The target is a UBX domain-containing protein from Aspergillus, possibly just one domain of it. Its binding site spans a helical face, strands and neighboring loops, and the binder is a nanobody.

Target sequence: MSDRKRVIIRFDWDKFNDVNEKVINIIREDTGTDQFIVQPSYPPVYHPPPLSEDAIEKLKALDGVQLTFPDDEE

Starting nanobody: QVQLQESGGGLVQPGGSLRLSCAASGSISSIDMMGWYRQAPGKQREQVATIFRGGGTNYADSVKGRFTISRDNAKNTVYLQMNSLKPEDTAVYYCNAMQLGEPYIMSRSWGQGTQVTVSS

Predicted complex (target, then binder):
Amino acid sequence: MSDRKRVIIRFDWDKFNDVNEKVINIIREDTGTDQFIVQPSYPPVYHPPPLSEDAIEKLKALDGVQLTFPDDEE
Amino acid sequence: QVQLQESGGGLVQPGGSLRLSCAASGSISSIDMMGWYRQAPGKQREQVATIFRGGGTNYADSVKGRFTISRDNAKNTVYLQMNSLKPEDTAVYYCNAMQLGEPYIMSRSWGQGTQVTVSS
Repeated sequence: MSDRKRVIIRFDWDKFNDVNEKVINIIREDTGTDQFIVQPSYPPVYHPPPLSEDAIEKLKALDGVQLTFPDDEE
Repeated sequence: QVQLQESGGGLVQPGGSLRLSCAASGSISSIDMMGWYRQAPGKQREQVATIFRGGGTNYADSVKGRFTISRDNAKNTVYLQMNSLKPEDTAVYYCNAMQLGEPYIMSRSWGQGTQVTVSS
């Protein structure tokens, strides 16, 4: 079993349309689902299932995507 | 479940205009945002315009200033006004709705797509 981390995903509002589908695809490919918790906001905040290190690195490479790692805050 | 029906695609010359429509029916009260995606042959599908429940709108950089998304709440219909069309806008355009269930688990519904062809 590989280590996975919870991540909260936020978007720069002016980049949302350019990057959103890429984010959803990364989550789906890594976790097997695109059905995850979403906070309804403008843009929405995504709470996917825990992600692999590979998926997190792909997300970090996207322009306009901000990641928060709630398990690292103590 | 939400059902989406697109219309308004077709063949148009460069510089021309088209207006796409997407009528939503079914469990529409759960829709948080609606929008338009497009996919050209051999390319990845891209999100071009979004309208949120509160009325805010967002656009891909490639269409800003040329495309306008709007909503008629009485008809549960979202429109995409496409102006100054270019050959690179040629694609199948899909209507999409994001629904939130409990506890805010998202799911997405898709229309069948409508072809837009911009050719001289």

Nothing here was measured: structures and outcomes are all predictions. Numbering runs sequentially along each chain rather than following an antibody scheme. Each mutant is compared with the template, the best design so far, and its changes are kept only where stated. Residues belong to the nanobody unless assigned to the target.

## L100I and R108F

What do L100I and R108F do in CDR3? L100 rests against target V38 and P40. R108 forms a salt bridge with target E21 and lies near target I24 and R28. The pair is predicted to destabilize the complex greatly, leaving no reliable binding mode. Phenylalanine cannot pair with glutamate, but either change could be responsible.

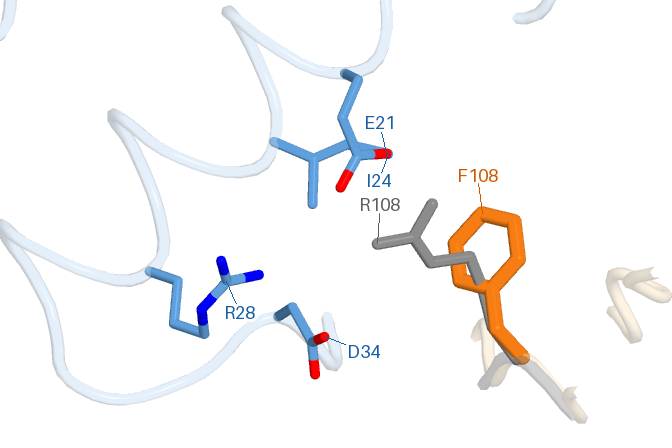
R108F, laid onto the template's pose near target E21, I24 and R28, with the old side chain gray, the new one orange and target residues blue. Only one of the repeated predictions is pictured each time, with dashes for its possible hydrogen bonds; the text counts only contacts that most of the models share.

## N58W and R108H

How do N58W and R108H fare? N58, in CDR2, hydrogen-bonds to the backbone of target W13 and touches target N17, while R108 pairs with target E21. The mutant is computed to be highly unfavorable, and its placement is uncertain. Tryptophan may crowd the helix, and the shorter, mostly neutral histidine probably cannot keep the salt bridge.

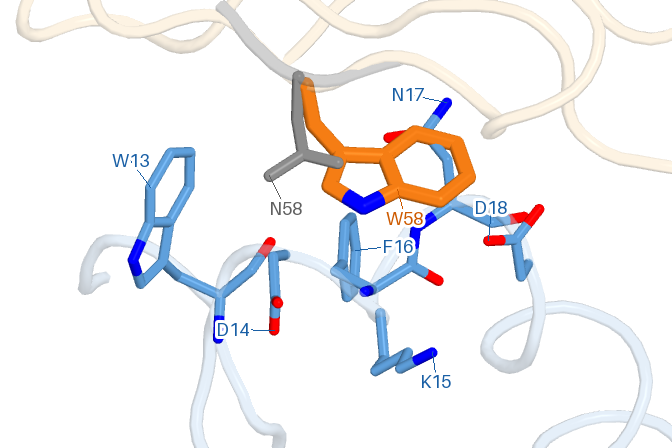
N58W, laid onto the template's pose near target W13, F16 and N17.

## T50I

What happens with T50I alone? The CDR2 threonine hydrogen-bonds to target N17. A large destabilization is predicted, with no dependable pose. Isoleucine is bulkier and lacks the hydroxyl, suggesting that this spot needs a small polar side chain.

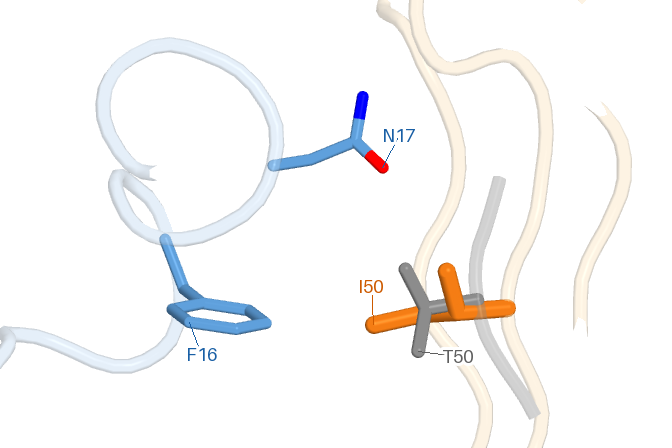
T50I beside target F16 and N17.

## R53N, Y59K and M106Q

What about R53N, Y59K and M106Q? In CDR2, R53 grazes target Y42 and Y59 grazes target N17. M106, in CDR3, nestles among target I24, F36 and V38, sharing a backbone hydrogen bond with F36.

The set is computed to be strongly unfavorable. Q106 keeps that bond and adds one to the backbone of target D34, but loses target I24. N53 has no lasting contact, K59 stays peripheral, and G54 loses its backbone hydrogen bond to target Y42. A polar amide in a hydrophobic patch is a plausible, unisolated cause.

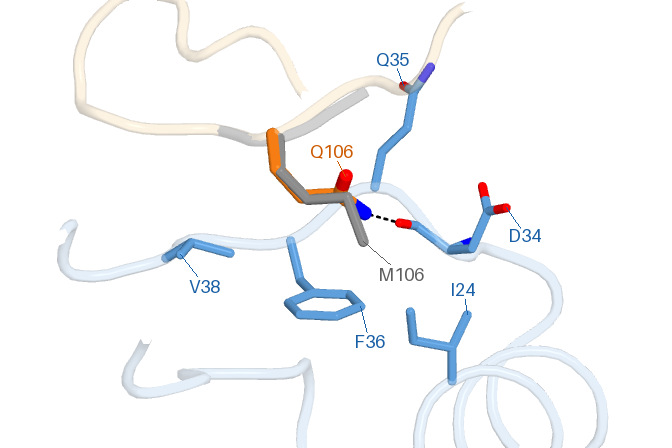
M106Q among target I24, D34, F36 and V38.

## T50R, F52R and I105L

What follows from T50R, F52R and I105L? T50 bonds to target N17, F52 in CDR2 meets target F16, Y42 and P43, and I105 in CDR3 touches target Q35 and F36. Together they are predicted to destabilize the complex severely, and no trustworthy arrangement emerges. Long, charged arginines probably suit neither the threonine's spot nor the aromatic cluster.

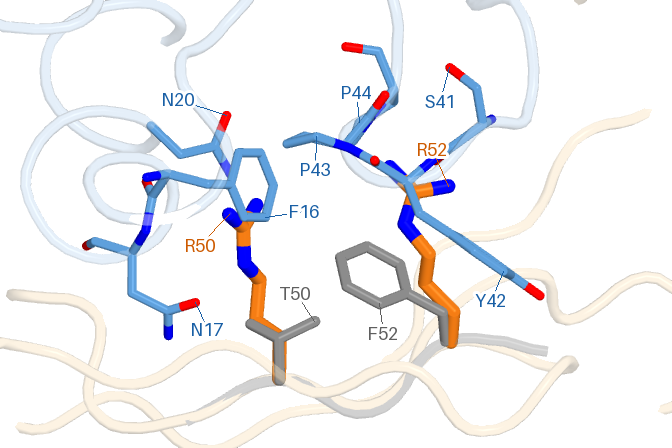
F52R and T50R, laid onto the template's pose near target F16, N17 and Y42.

## N58V and Y59L

How do N58V and Y59L compare? N58 bonds to the backbone of target W13, and Y59 only brushes target N17. The result is computed to be unfavorable. V58 touches both target residues and bonds to N17 through its own backbone, while L59 remains marginal. The W13 bond disappears, as do G54's bond to target Y42 and packing by D61 and I105, hinting at a wider shift.

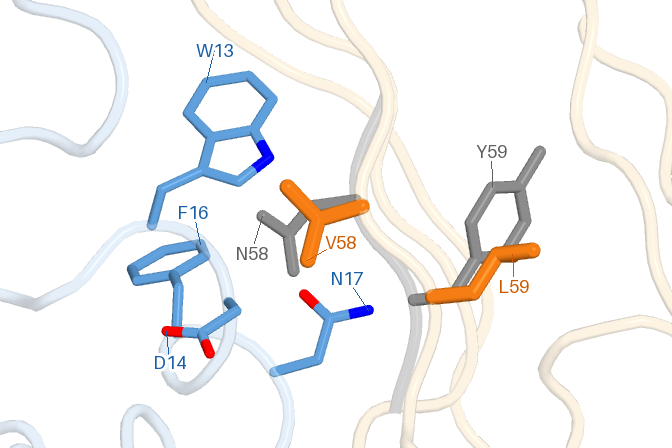
N58V and Y59L near target W13, F16 and N17.

## M33F and I105Y

What is the effect of M33F with I105Y? M33, in CDR1, leans on target F16, and I105 on target Q35 and F36. The prediction is a sharply destabilized complex without a credible pose. Either rigid ring may fit poorly where an aliphatic chain sat.

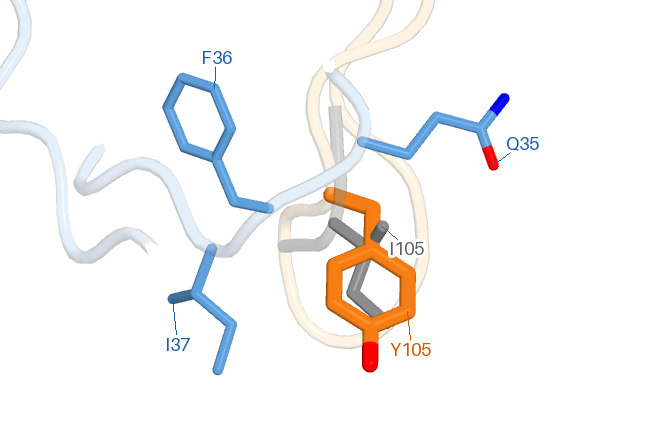
I105Y beside target Q35, F36 and I37.

## P103S

What does P103S do? This CDR3 proline only skims target I37. The change is computed to be favorable, and the mutant becomes the template. Serine makes equally little contact, and D32 loosens against target P40, so contacts do not explain the gain. Freeing the backbone from proline's ring may help the loop settle.

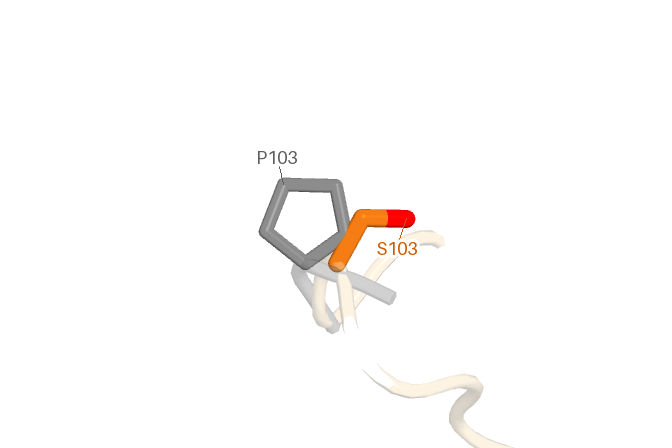
P103S, with no target residue near enough to draw.

## T50R, Y59H and R108Y

Where do T50R, Y59H and R108Y lead? T50 bonds to target N17, Y59 hardly reaches it, and R108 pairs with target E21. The combination is computed to be very unfavorable, with no well-defined complex. Disrupting polar links to the helix is a likely explanation, though the changes cannot be separated.

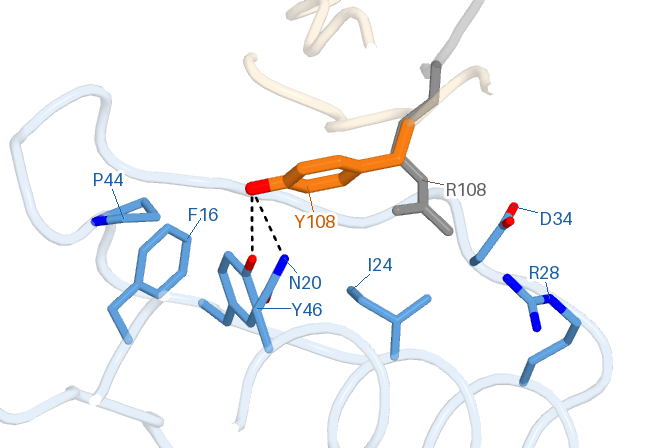
R108Y with target residues including I24, R28 and D34.

## D32F, G54P and I105R

How does the complex respond to D32F, G54P and I105R? D32 in CDR1 and G54 in CDR2 now only graze target P40 and Y42, respectively. I105 contacts target Q35 and F36.

The trio is predicted to stabilize the complex and is carried forward. F32 lies against target P40, Y42 and P44, and P54 against Y42. R105 hydrogen-bonds to the backbone of target Q35 and touches target I37. Nonpolar rings plausibly suit this proline-rich target loop, but no single change can be credited.

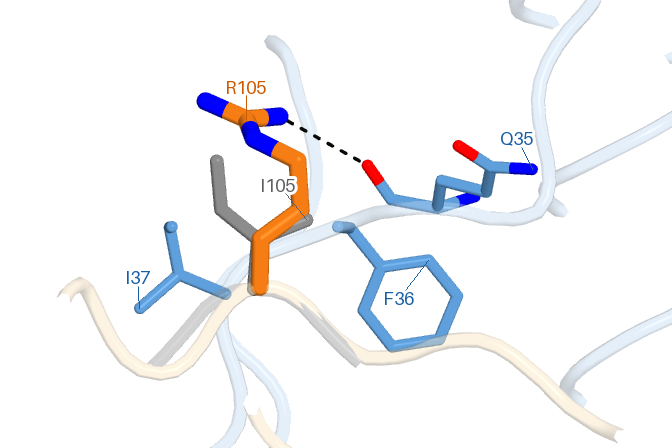
I105R beside target Q35, F36 and I37.

## F52R, M98L and R105Y

What comes of F52R, M98L and R105Y? F52 now sits among target W13, F16 and Y42, M98 in CDR3 skims target Y46, and R105 engages target Q35 and I37. This mutant is computed to be markedly unfavorable and cannot be placed reliably. Burying a charge in the aromatic cluster is one suspect, and tyrosine at 105 another.

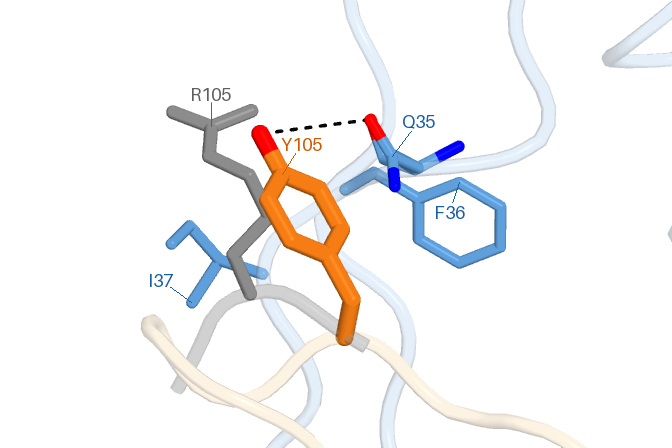
R105Y near target Q35, F36 and I37.

## F32M and F52Y

What if the changes are F32M and F52Y? F32 covers target P40, Y42 and P44, and F52 meets target W13, F16 and Y42. Substantial destabilization is predicted. M32 keeps only P44 and Y52 only Y42, while N58 loses packing with target W13 and M106 with target I24. Methionine lacks a flat face, and tyrosine's hydroxyl may not fit the cluster.

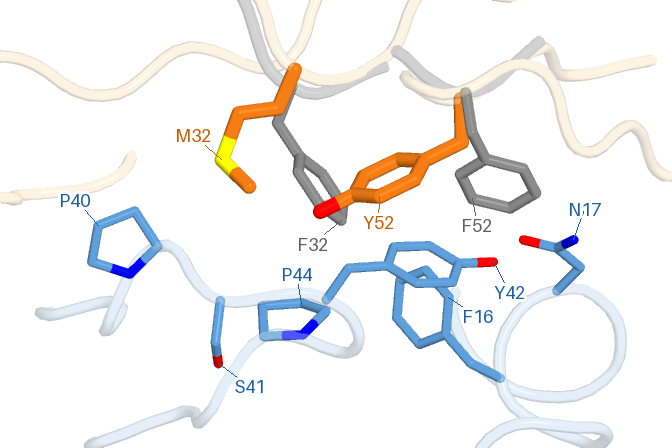
F52Y and F32M near target F16, P40, Y42 and P44, with the old binder laid onto the new pose.

## F52L

How does F52L fare by itself? The phenylalanine spans target W13, F16 and Y42. Leucine is computed to be unfavorable here. It retains only Y42, which gains a hydrogen bond from the T57 backbone but loses F32 and P54. M106 also leaves target I24. Hydrophobicity alone seems insufficient without the ring's shape and reach.

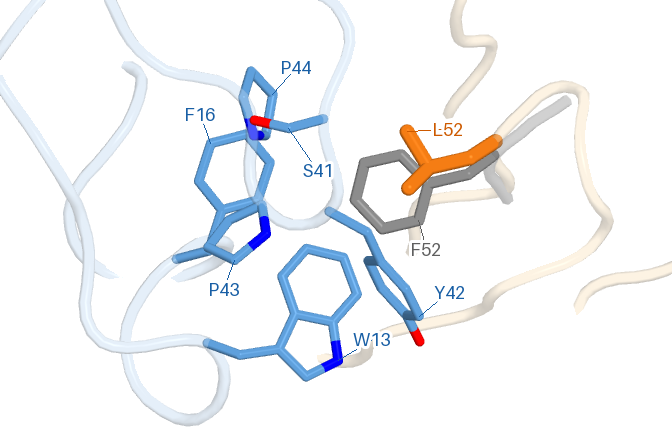
F52L among target W13, F16 and Y42.

## L100N and R105S

What do L100N and R105S bring? L100 rests against target V38 and P40, and R105 engages target Q35 and I37. The pair is predicted to destabilize the complex. N100 keeps P40 and trades packing with V38 for a bond to its backbone, while S105 scarcely reaches the target. F32, M33 and F52 gain contacts, but Y104 and M106 lose some. Thinner CDR3 packing may be the cost.

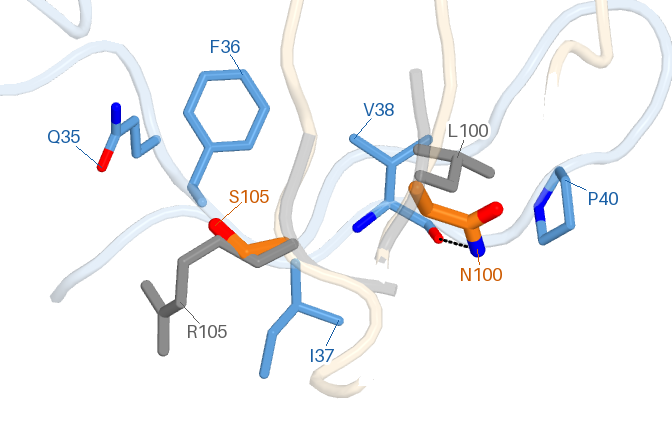
R105S and L100N along target Q35, I37, V38 and P40.

## M34V and G56I

What happens with M34V and G56I? Neither M34 in CDR1 nor G56 in CDR2 consistently touches the target. The changes are computed to be favorable, and both enter the template. I56 reaches target W13 and Y42, F52 adds target P44, and V34 still makes no lasting contact. Isoleucine probably extends the hydrophobic cluster, although valine could help indirectly.

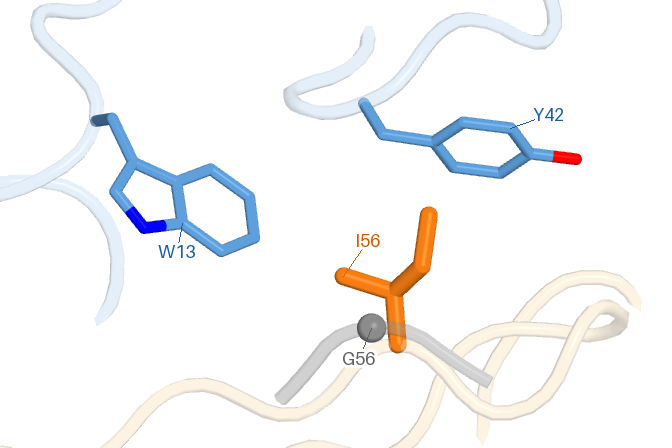
G56I beside target W13 and Y42.

## N58L

What does N58L do? N58 bonds to the backbone of target W13 and touches W13 and target N17. Predicted stability is essentially unchanged, so the template stays. L58 contacts target W13 and F16, while F52 loses W13. Nonpolar packing may offset the missing hydrogen bond.

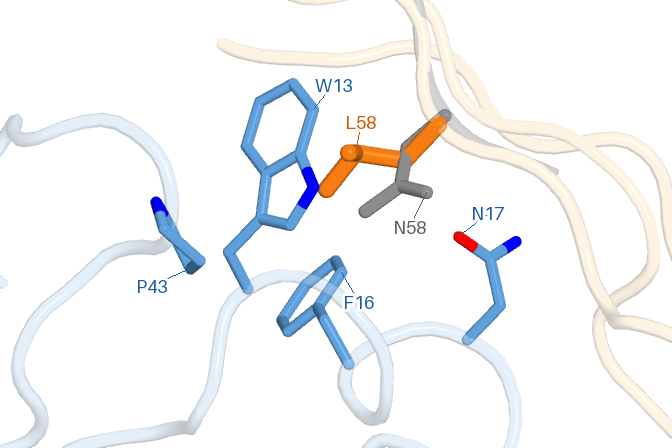
N58L near target W13, F16 and N17.

## S103N and Y104H

How do S103N and Y104H affect CDR3? S103 brushes target I37, while Y104 rests against target P40 and shares a backbone hydrogen bond with target V38. The mutant is computed to be neutral and is not kept. Both positions retain their contacts, though N58 slips from target N17. Histidine apparently supplies enough ring surface, and the backbone bond needs no particular side chain.

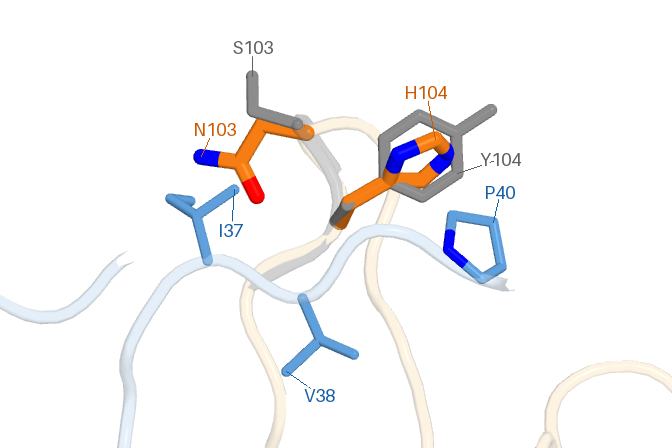
Y104H and S103N near target I37, V38 and P40.

## R105I

What is the effect of R105I, a return to the starting residue? R105 bonds to the backbone of target Q35 and touches target I37. No appreciable change in stability is predicted, and arginine stays. I105 contacts target Q35 and F36 instead. This suggests that the earlier gain came mainly from D32F, G54P or both.

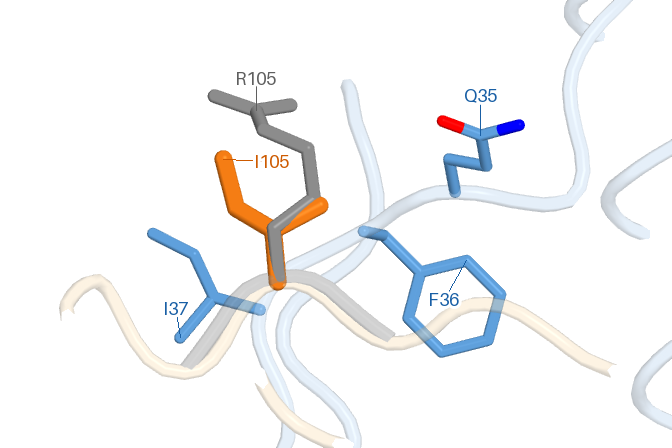
R105I beside target Q35, F36 and I37.

## What the target wants

The best design carries D32F, M34V, G54P, G56I, P103S and I105R. It is computed to be far more favorable than the start, with a confidently modelled interface.

Final nanobody: QVQLQESGGGLVQPGGSLRLSCAASGSISSIFMVGWYRQAPGKQREQVATIFRPGITNYADSVKGRFTISRDNAKNTVYLQMNSLKPEDTAVYYCNAMQLGESYRMSRSWGQGTQVTVSS

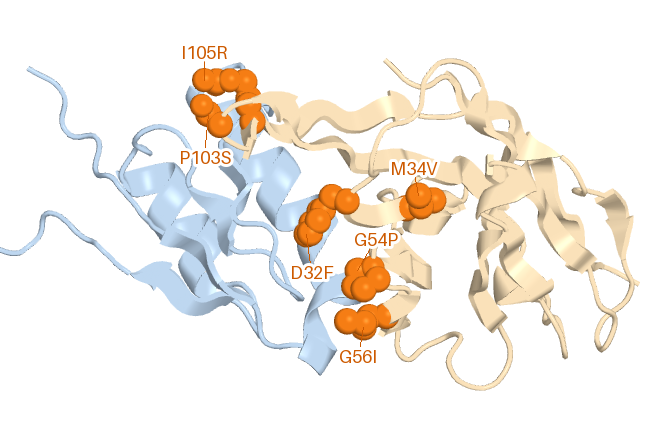
The final complex, with the target pale blue, the binder pale orange and side chains that differ from the start as orange spheres.

The predictions favor nonpolar cover over target W13, F16, P40, Y42 and P44, centered on F52 and extended by F32, P54 and I56. Along the target helix, they favor small, polar T50 facing target N17 and, less certainly, R108 facing target E21. In CDR3, they favor hydrophobic L100 and M106 around target V38, backbone hydrogen bonds from positions 104 and 106, and serine over proline at 103.

There is predicted latitude for asparagine or leucine at 58, arginine or isoleucine at 105, and N103 with H104. The clearest changes to avoid are T50I and F52L, each computed to be unfavorable alone. Arginine at 50 or 52, rings at 105 or 108, and glutamine at 106 also look risky, but appear only alongside other changes.